# Substitutions in a nanobody against a SET domain-containing protein

Target, a SET domain-containing protein (possibly one domain of it): MSFVDCSKVDVLKTEKKGMGAFANQAIQKDTLIEKGVMRRILCEGNKNPYLFTWSENRDVWAFASGCATFYNTSIQPNCKVVRDFENDIFEIYALSDIQKGEELTHKYKSLEWRECFKELHNEIQ

Starting nanobody, numbered sequentially along the chain: DVQLQASGGGSVQAGGSLRLSCVASQNLNLFDWFGWYRQVPGSQRERVALILDDFKVYAGSVEGRFTISRDNAKNSIYLQMNNLKPEDSAVYYCRAYRDRGYWGQGTQVTVSS

Co-folded model of the target and the binder:
Amino acid sequence: MSFVDCSKVDVLKTEKKGMGAFANQAIQKDTLIEKGVMRRILCEGNKNPYLFTWSENRDVWAFASGCATFYNTSIQPNCKVVRDFENDIFEIYALSDIQKGEELTHKYKSLEWRECFKELHNEIQ
Amino acid sequence: DVQLQASGGGSVQAGGSLRLSCVASQNLNLFDWFGWYRQVPGSQRERVALILDDFKVYAGSVEGRFTISRDNAKNSIYLQMNNLKPEDSAVYYCRAYRDRGYWGQGTQVTVSS
């Protein structure tokens, strides 16, 4: 069994010139989209939009394998992230039926408090 | 310290039902997600159900038959198991996940044909 599987996800350029994650096939609600591993790093994660908070105390930062860093945030996301800090793994599930070509989004845990996301948070309402 | 007390196991005939309970020593809102796992001798524990807020996921072998739920007022997580089959026989463990995964002690489920 592979610890990393992002085979259902393409990373593509968005209309706003940033990158996004997109379904490359139809995905049923409540099924696994992607799984992967986290690599913990020492840095100022508040200023790096590609890092995830990787503890409940917001004091550990990690970089995700596969396509996970390219999922954009939404207040009405179609994906849910399940985190396993003990084993440094994550799973991403579909919250709804997702069509081929549809952008994959989740709500960032740090959206409202990280410095690098202040403008993004205001843009998505 | 986090403690989880699992209960509700027992013996039942095939087609029967059981409800497992797991009581946490802390408020459930302090946790990210909860799960129920099962283990047969000689195998690794496998996740059969997970709940994160209102989001629920099941193993394919139990989908449609098992339901995970939570009651924040009672600090409890449940697994309703319907239409039980002999292959559902295992020790069942609850798991609460916050900074790490915390395990309850197992409760034996035995389904006879």
């Amino acid at each position: 069994m592979s610890f990393v599987d992002c085979s259902k996800v393409d990373v593509l350029k968005t209309e706003k010139k940033g990158m996004g994650a997109f379904a490359n096939q139809a995905i049923q609600k409540d099924t696994l989209i992607e799984k992967g591993v986290m690599r913990r790093i020492l840095c100022e994660g508040n200023k790096n939009p590609y890092l995830f908070t990787w503890s409940e105390n917001r004091d550990v930062w990690a970089f995700a394998s596969g396509c996970a860093t390219f999922y954009n945030t939404s207040i009405q996301p179609n994906c849910k992230v399940v985190r396993d800090f003990e084993n440094d793994i994550f799973e991403i599930y579909a919250l709804s039926d997702i069509q081929k070509g549809e952008e994959l989004t989740h709500k960032y845990k740090s959206l409202e408090w990280r410095e690098c996301f202040k403008e993004l948070h205001n843009e998505i309402q | 310290d986090v403690q989880l007390q699992a209960s509700g196991g027992g013996s039942v005939q095939a087609g029967g039902s059981l409800r497992l309970s797991c009581v946490a020593s802390q408020n459930l809102n302090l946790f990210d997600w909860f799960g129920w796992y099962r283990q047969v001798p000689g195998s690794q524990r496998e996740r059969v159900a997970l709940i994160l807020d209102d989001f629920k996921v099941y193993a394919g072998s139990v989908e449609g038959r098992f339901t995970i739920s939570r009651d924040n007022a009672k600090n409890s997580i449940y697994l309703q198991m319907n239409n039980l089959k002999p292959e559902d026989s295992a020790v069942y463990y609850c798991r609460a996940y916050r900074d790490r995964g915390y395990w309850g002690q197992g409760t034996q489920v035995t389904v006879s044909s």

All structures and effects on binding below were computed rather than measured, and are at best plausible estimates.

Mutant 1. Asp32Glu lengthened a CDR1 side chain that formed a salt bridge with the target's Lys109. The substitution was predicted to improve binding and was kept. Glu32 paired with target Arg83 instead, probably thanks to its longer reach, and binder Arg98 gained a salt bridge to target Glu56.

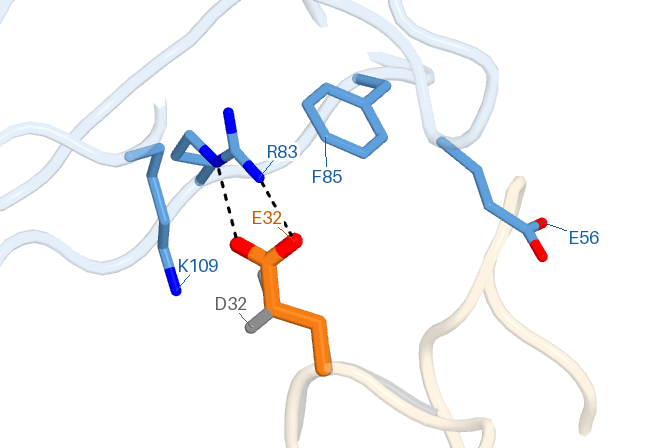
Asp32Glu, with the old side chain in gray, the new one in orange, and target Glu56, Arg83, Phe85 and Lys109 in blue. Throughout, dashed lines are the polar contacts of just the one model drawn; the discussion ignores those that don't recur across predictions.

Mutant 2. Leu50Ile changed a CDR2 residue resting on target Val82, while Asp99Ile removed a CDR3 negative charge near target Glu56. The modelled interaction got far weaker than in the best design so far, and both were dropped. The complex could not be placed reliably, leaving the cause unclear.

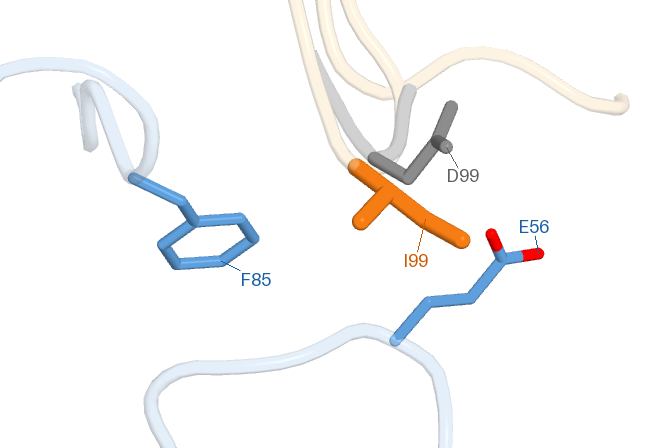
Asp99Ile beside target Glu56 and Phe85.

Mutant 3. Leu30Asn, at a CDR1 position without steady target contact, accompanied Tyr97Phe in CDR3. Tyr97 lay against target Asp84 and Phe85, hydrogen bonding to Asp84 and the backbone of Phe85 and Glu86. Predicted binding hardly changed, and neither was kept. Asn30 grazed target Glu56, and Phe97 touched Asp84, Phe85 and Glu86 without those hydrogen bonds, suggesting that they were dispensable.

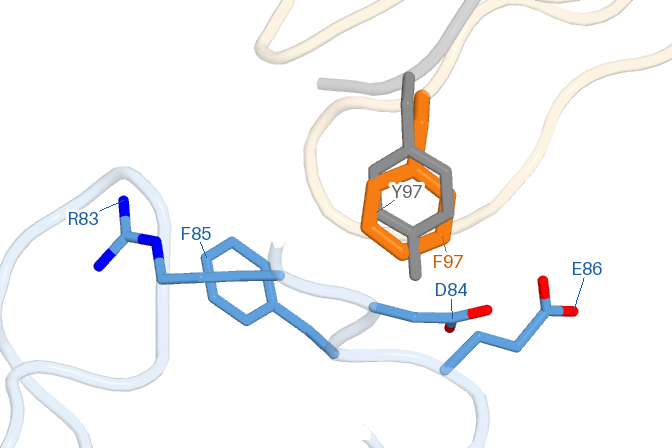
Tyr97Phe with target Asp84, Phe85 and Glu86.

Mutant 4. Tyr97Trp put a larger ring at the same contact with target Asp84, Phe85 and Glu86. This mutant was predicted to bind far more weakly and was discarded. No dependable binding arrangement emerged; the indole may have been too bulky for the site.

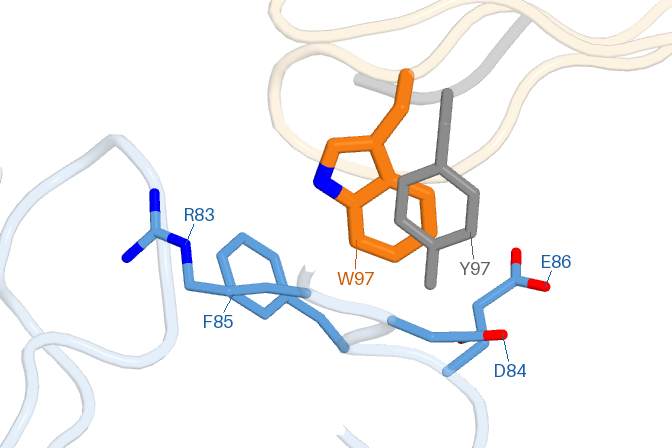
Tyr97Trp alongside target residues Arg83 to Glu86.

Mutant 5. Gly101Ala added a methyl group to a CDR3 residue whose backbone hydrogen bonded to target Glu86. It was predicted to impair binding, so glycine stayed. The new contacts were uncertain, but a side chain might have crowded the loop or restricted its backbone angles.

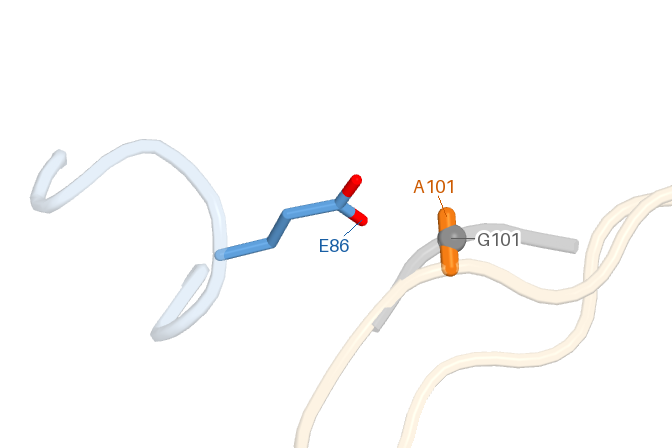
Gly101Ala next to target Glu86.

Mutant 6. Leu52Glu introduced a charge where CDR2 rested on target Lys80 and Val82. The modelled interaction stayed about as strong, and leucine was retained. Glu52 formed salt bridges with target Lys80 and Lys109, perhaps offset by the loss of its Val82 contact and of binder Phe55's contact with target Asp30.

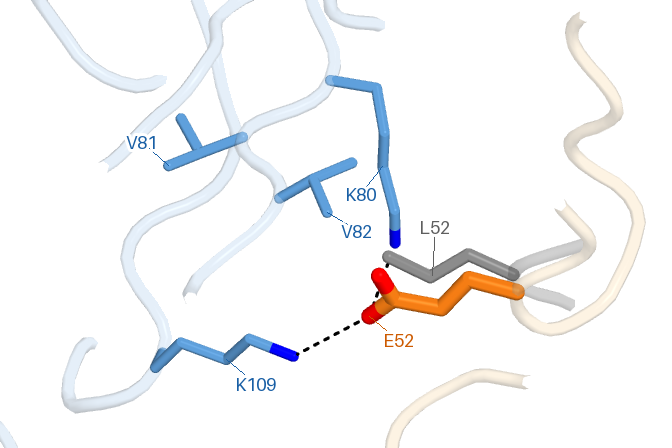
Leu52Glu with target Lys80, Val82 and Lys109.

Mutant 7. Glu32Lys reversed the charge of the CDR1 residue paired with target Arg83. The modelled interaction got weaker, and glutamate stayed. The nanobody's placement was unreliable, though repulsion from target Arg83 and Lys109 was a plausible cause.

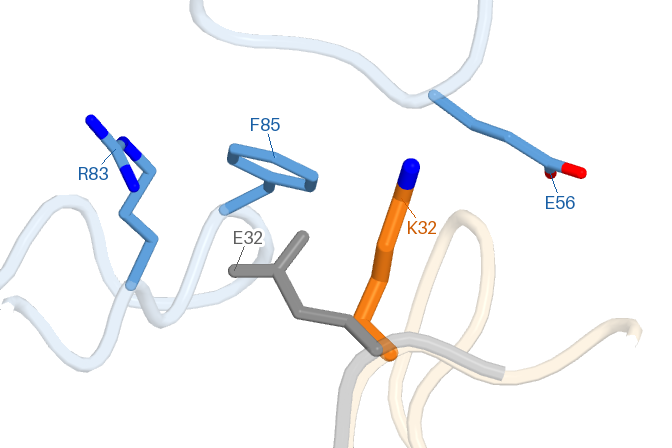
Glu32Lys near target Glu56, Arg83 and Phe85.

Mutant 8. Asp99Pro replaced the CDR3 acid lying near the like-charged target Glu56. The substitution was predicted to impair binding and was dropped. The modelled complex was too uncertain to interpret; proline's rigid backbone may have cost more than removing the repulsion gained.

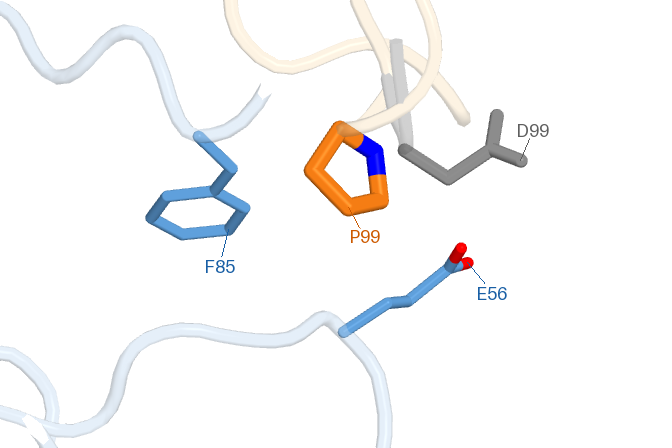
Asp99Pro beside target Glu56 and Phe85.

Mutant 9. Tyr97Met put a flexible, nonpolar chain in place of the CDR3 tyrosine bonded to target Asp84, Phe85 and Glu86. Predicted to bind far more tightly, this became the best design so far. Met97 lay against Asp84 and Phe85 without hydrogen bonds. Binder Glu32 gained contact with target Phe85 and a salt bridge to Lys109, and binder Arg95 paired with target Asp84. Binder Phe55 and Arg100 lost touch with target Asp30 and Glu86, respectively. The slimmer methionine possibly let its neighbors settle into better positions.

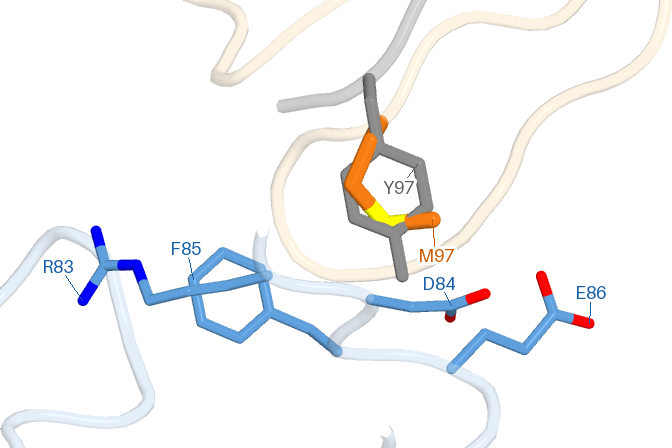
Tyr97Met with target Arg83, Asp84, Phe85 and Glu86.

Mutant 10. Phe55Leu shrank a CDR2 residue lying on target Lys80, Tyr93 and Leu95. Predicted binding was essentially unchanged, and the substitution was not adopted. Leu55 exchanged the Leu95 contact for one with target Asp30, apparently an even trade.

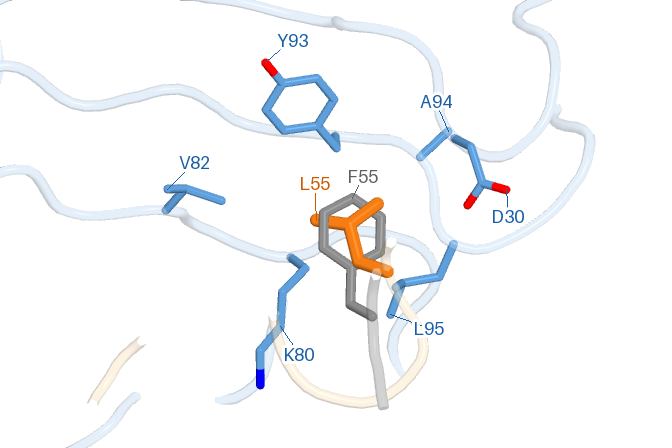
Phe55Leu among target Asp30, Lys80, Tyr93 and Leu95.

Mutant 11. Asp53Glu extended a CDR2 residue that brushed target Lys80, and Gly101Tyr replaced the glycine bonded to target Glu86. The modelled interaction got much weaker, and both were dropped. Glu53 paired with Lys80, and Tyr101 added a hydrogen bond to target Asp84. However, binder Arg95 lost its salt bridges to target Asp84 and Glu86, and binder Glu32 its bridge to target Lys109. These losses may have outweighed the gains, though neither substitution was isolated.

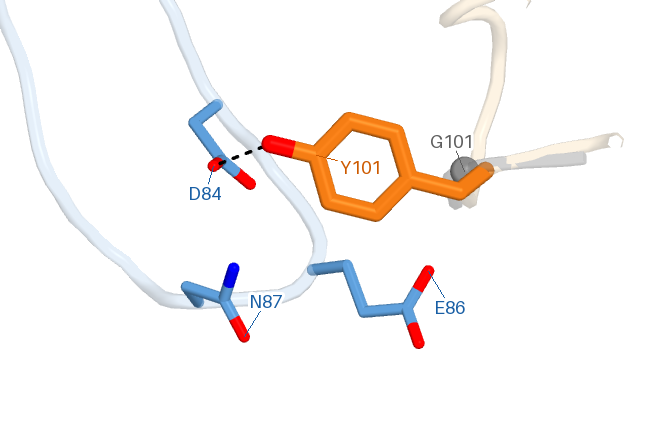
Gly101Tyr with target Asp84, Glu86 and Asn87.

Mutant 12. Leu52Trp enlarged the CDR2 residue on target Lys80 and Val82, while Asp99Arg reversed a CDR3 charge that skimmed target Glu56 and Phe85. The pair was predicted to impair binding greatly and was discarded. Trp52 kept leucine's partners and Arg99 formed a salt bridge with Glu56, but binder Phe55 came off target Tyr93. Crowding in CDR2 was possible, though the contacts did not clearly explain so large a loss.

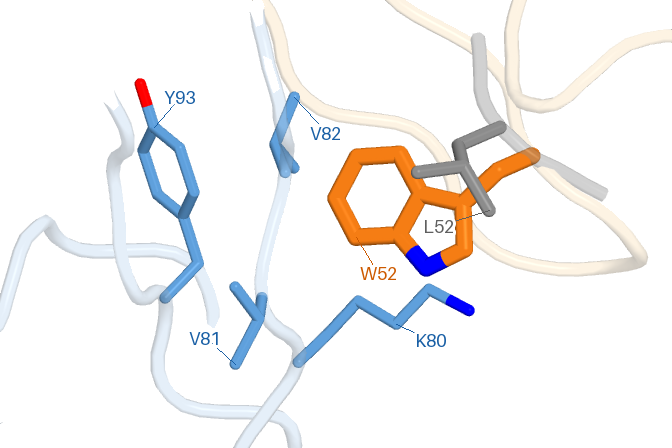
Leu52Trp near target Lys80, Val82 and Tyr93.

Mutant 13. Phe55Tyr added a hydroxyl to the CDR2 ring on target Lys80, Tyr93 and Leu95. The mutant was predicted to bind more weakly and was set aside. Tyr55 kept those contacts and hydrogen bonded to target Asp30, which perhaps did not repay the cost of partly burying a polar group.

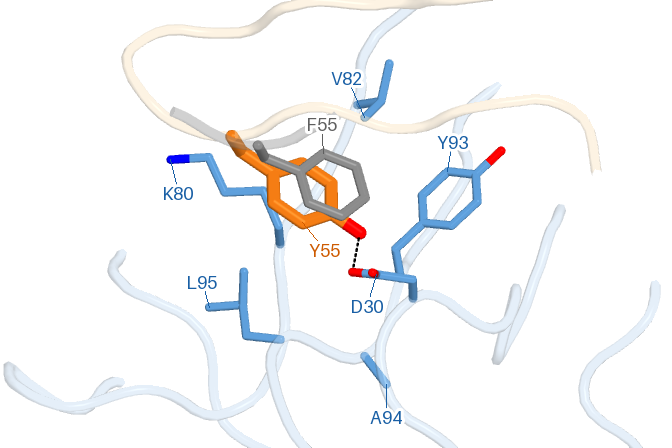
Phe55Tyr among target Asp30, Lys80, Tyr93 and Leu95.

Mutant 14. Leu52Val shortened the CDR2 side chain touching target Lys80 and Val82. It made little difference to predicted binding, and leucine stayed. Valine reached both partners, which probably sufficed, while binder Glu32 and Phe55 picked up contacts with target Arg83 and Asp30, respectively.

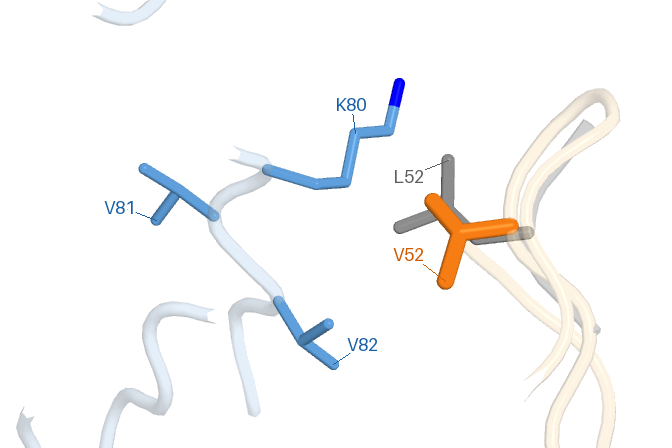
Leu52Val with target Lys80, Val81 and Val82.

Mutant 15. Phe55Leu, at the CDR2 contact with target Lys80, Tyr93 and Leu95, was combined with Asp99Tyr, where CDR3 lightly touched target Glu56 and Phe85. The modelled interaction got stronger, and both were carried forward. Leu55 touched target Asp30, Lys80 and Tyr93, and Tyr99 spread over target Trp54, Ser55, Glu56 and Phe85, although binder Glu32 lost its bridge to target Lys109. Since Phe55Leu alone had been neutral, the gain probably came from tyrosine's broader packing.

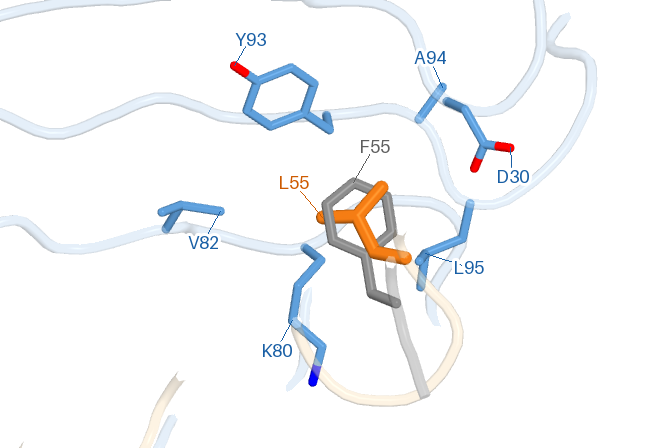
Phe55Leu beside target Asp30, Lys80, Tyr93 and Leu95.

Mutant 16. Asp53Gly removed a CDR2 side chain that now formed a salt bridge with target Lys80. Predicted binding held roughly level, and aspartate was retained. Gly53 made no lasting target contact, so the bridge seemed to contribute little.

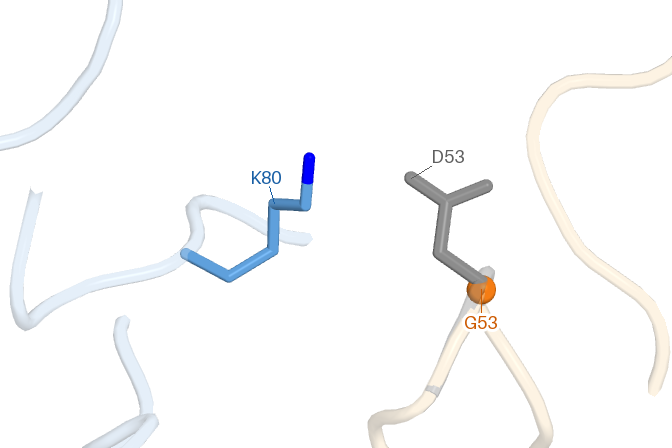
Asp53Gly next to target Lys80.

Mutant 17. Arg95His and Gly101Tyr both altered CDR3, where the arginine now only grazed target Asp84 and Glu86 and the glycine's backbone bonded to Glu86. Together they were predicted to impair binding, and neither was kept. His95 had no steady partner, while Tyr101 preserved the backbone bond and added hydrogen bonds to target Asp84 and Asn87. Losing either the positive charge or glycine's flexibility could have been responsible.

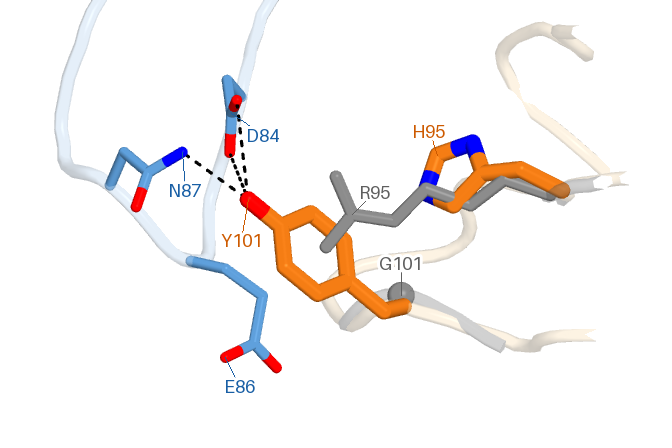
Gly101Tyr and Arg95His with target Asp84, Glu86 and Asn87.

Mutant 18. Gly101Arg placed a positive side chain on the CDR3 residue bonded to target Glu86. The mutant was predicted to bind far more weakly and was dropped. Arg101 formed a salt bridge with Glu86, and binder Glu32 regained target Lys109, but the backbone hydrogen bond disappeared. As every mutant lacking Gly101 fared worse, even with that bond intact, the loop probably depended on glycine's small size or flexibility.

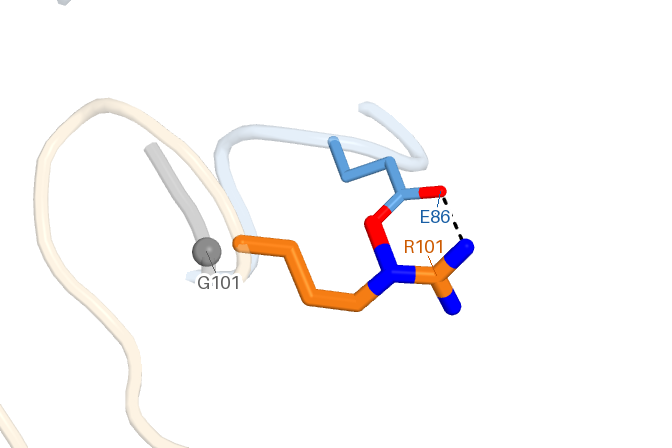
Gly101Arg beside target Glu86.

The best design overall was mutant 15, carrying Asp32Glu, Phe55Leu, Tyr97Met and Asp99Tyr. It was predicted to bind far more tightly than the starting nanobody, with a confidently modelled interface.

Final sequence: DVQLQASGGGSVQAGGSLRLSCVASQNLNLFEWFGWYRQVPGSQRERVALILDDLKVYAGSVEGRFTISRDNAKNSIYLQMNNLKPEDSAVYYCRAMRYRGYWGQGTQVTVSS

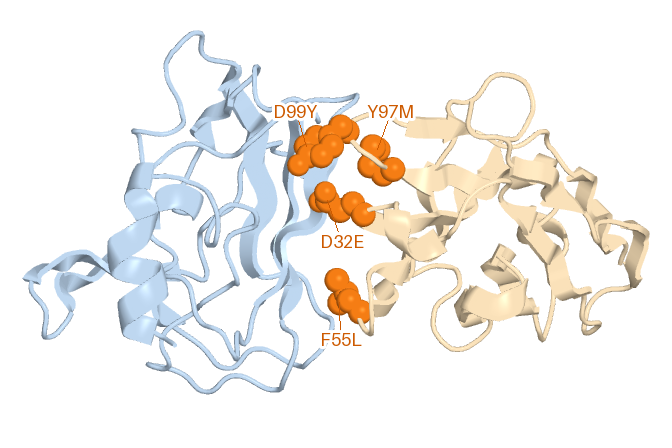
The final complex, with the target in pale blue, the binder in pale orange and the side chains that differ from the start as orange spheres.

The predictions favored a binder covering the target's Lys80 to Glu86 stretch and the surfaces beside it. In CDR3, they favored flexible, nonpolar Met97 against target Asp84 and Phe85, aromatic Tyr99 across target Trp54 to Glu56, and Gly101 with its backbone bonded to target Glu86. In CDR1, they preferred a long acidic side chain, Glu32, reaching target Arg83. CDR2 was more tolerant, accepting leucine, valine or glutamate at 52, aspartate or glycine at 53, and leucine or phenylalanine at 55. Binder Trp33 and Leu50 on target Val82, binder Val57 on target Tyr93, and framework Arg47 paired with target Glu91 completed the interface, though none was tested alone.

The predictions argued against lysine at binder position 32, tyrosine at 55, tryptophan at 97, proline at 99 and every replacement tried at 101. Extra salt bridges or hydrogen bonds did not by themselves ensure tighter predicted binding.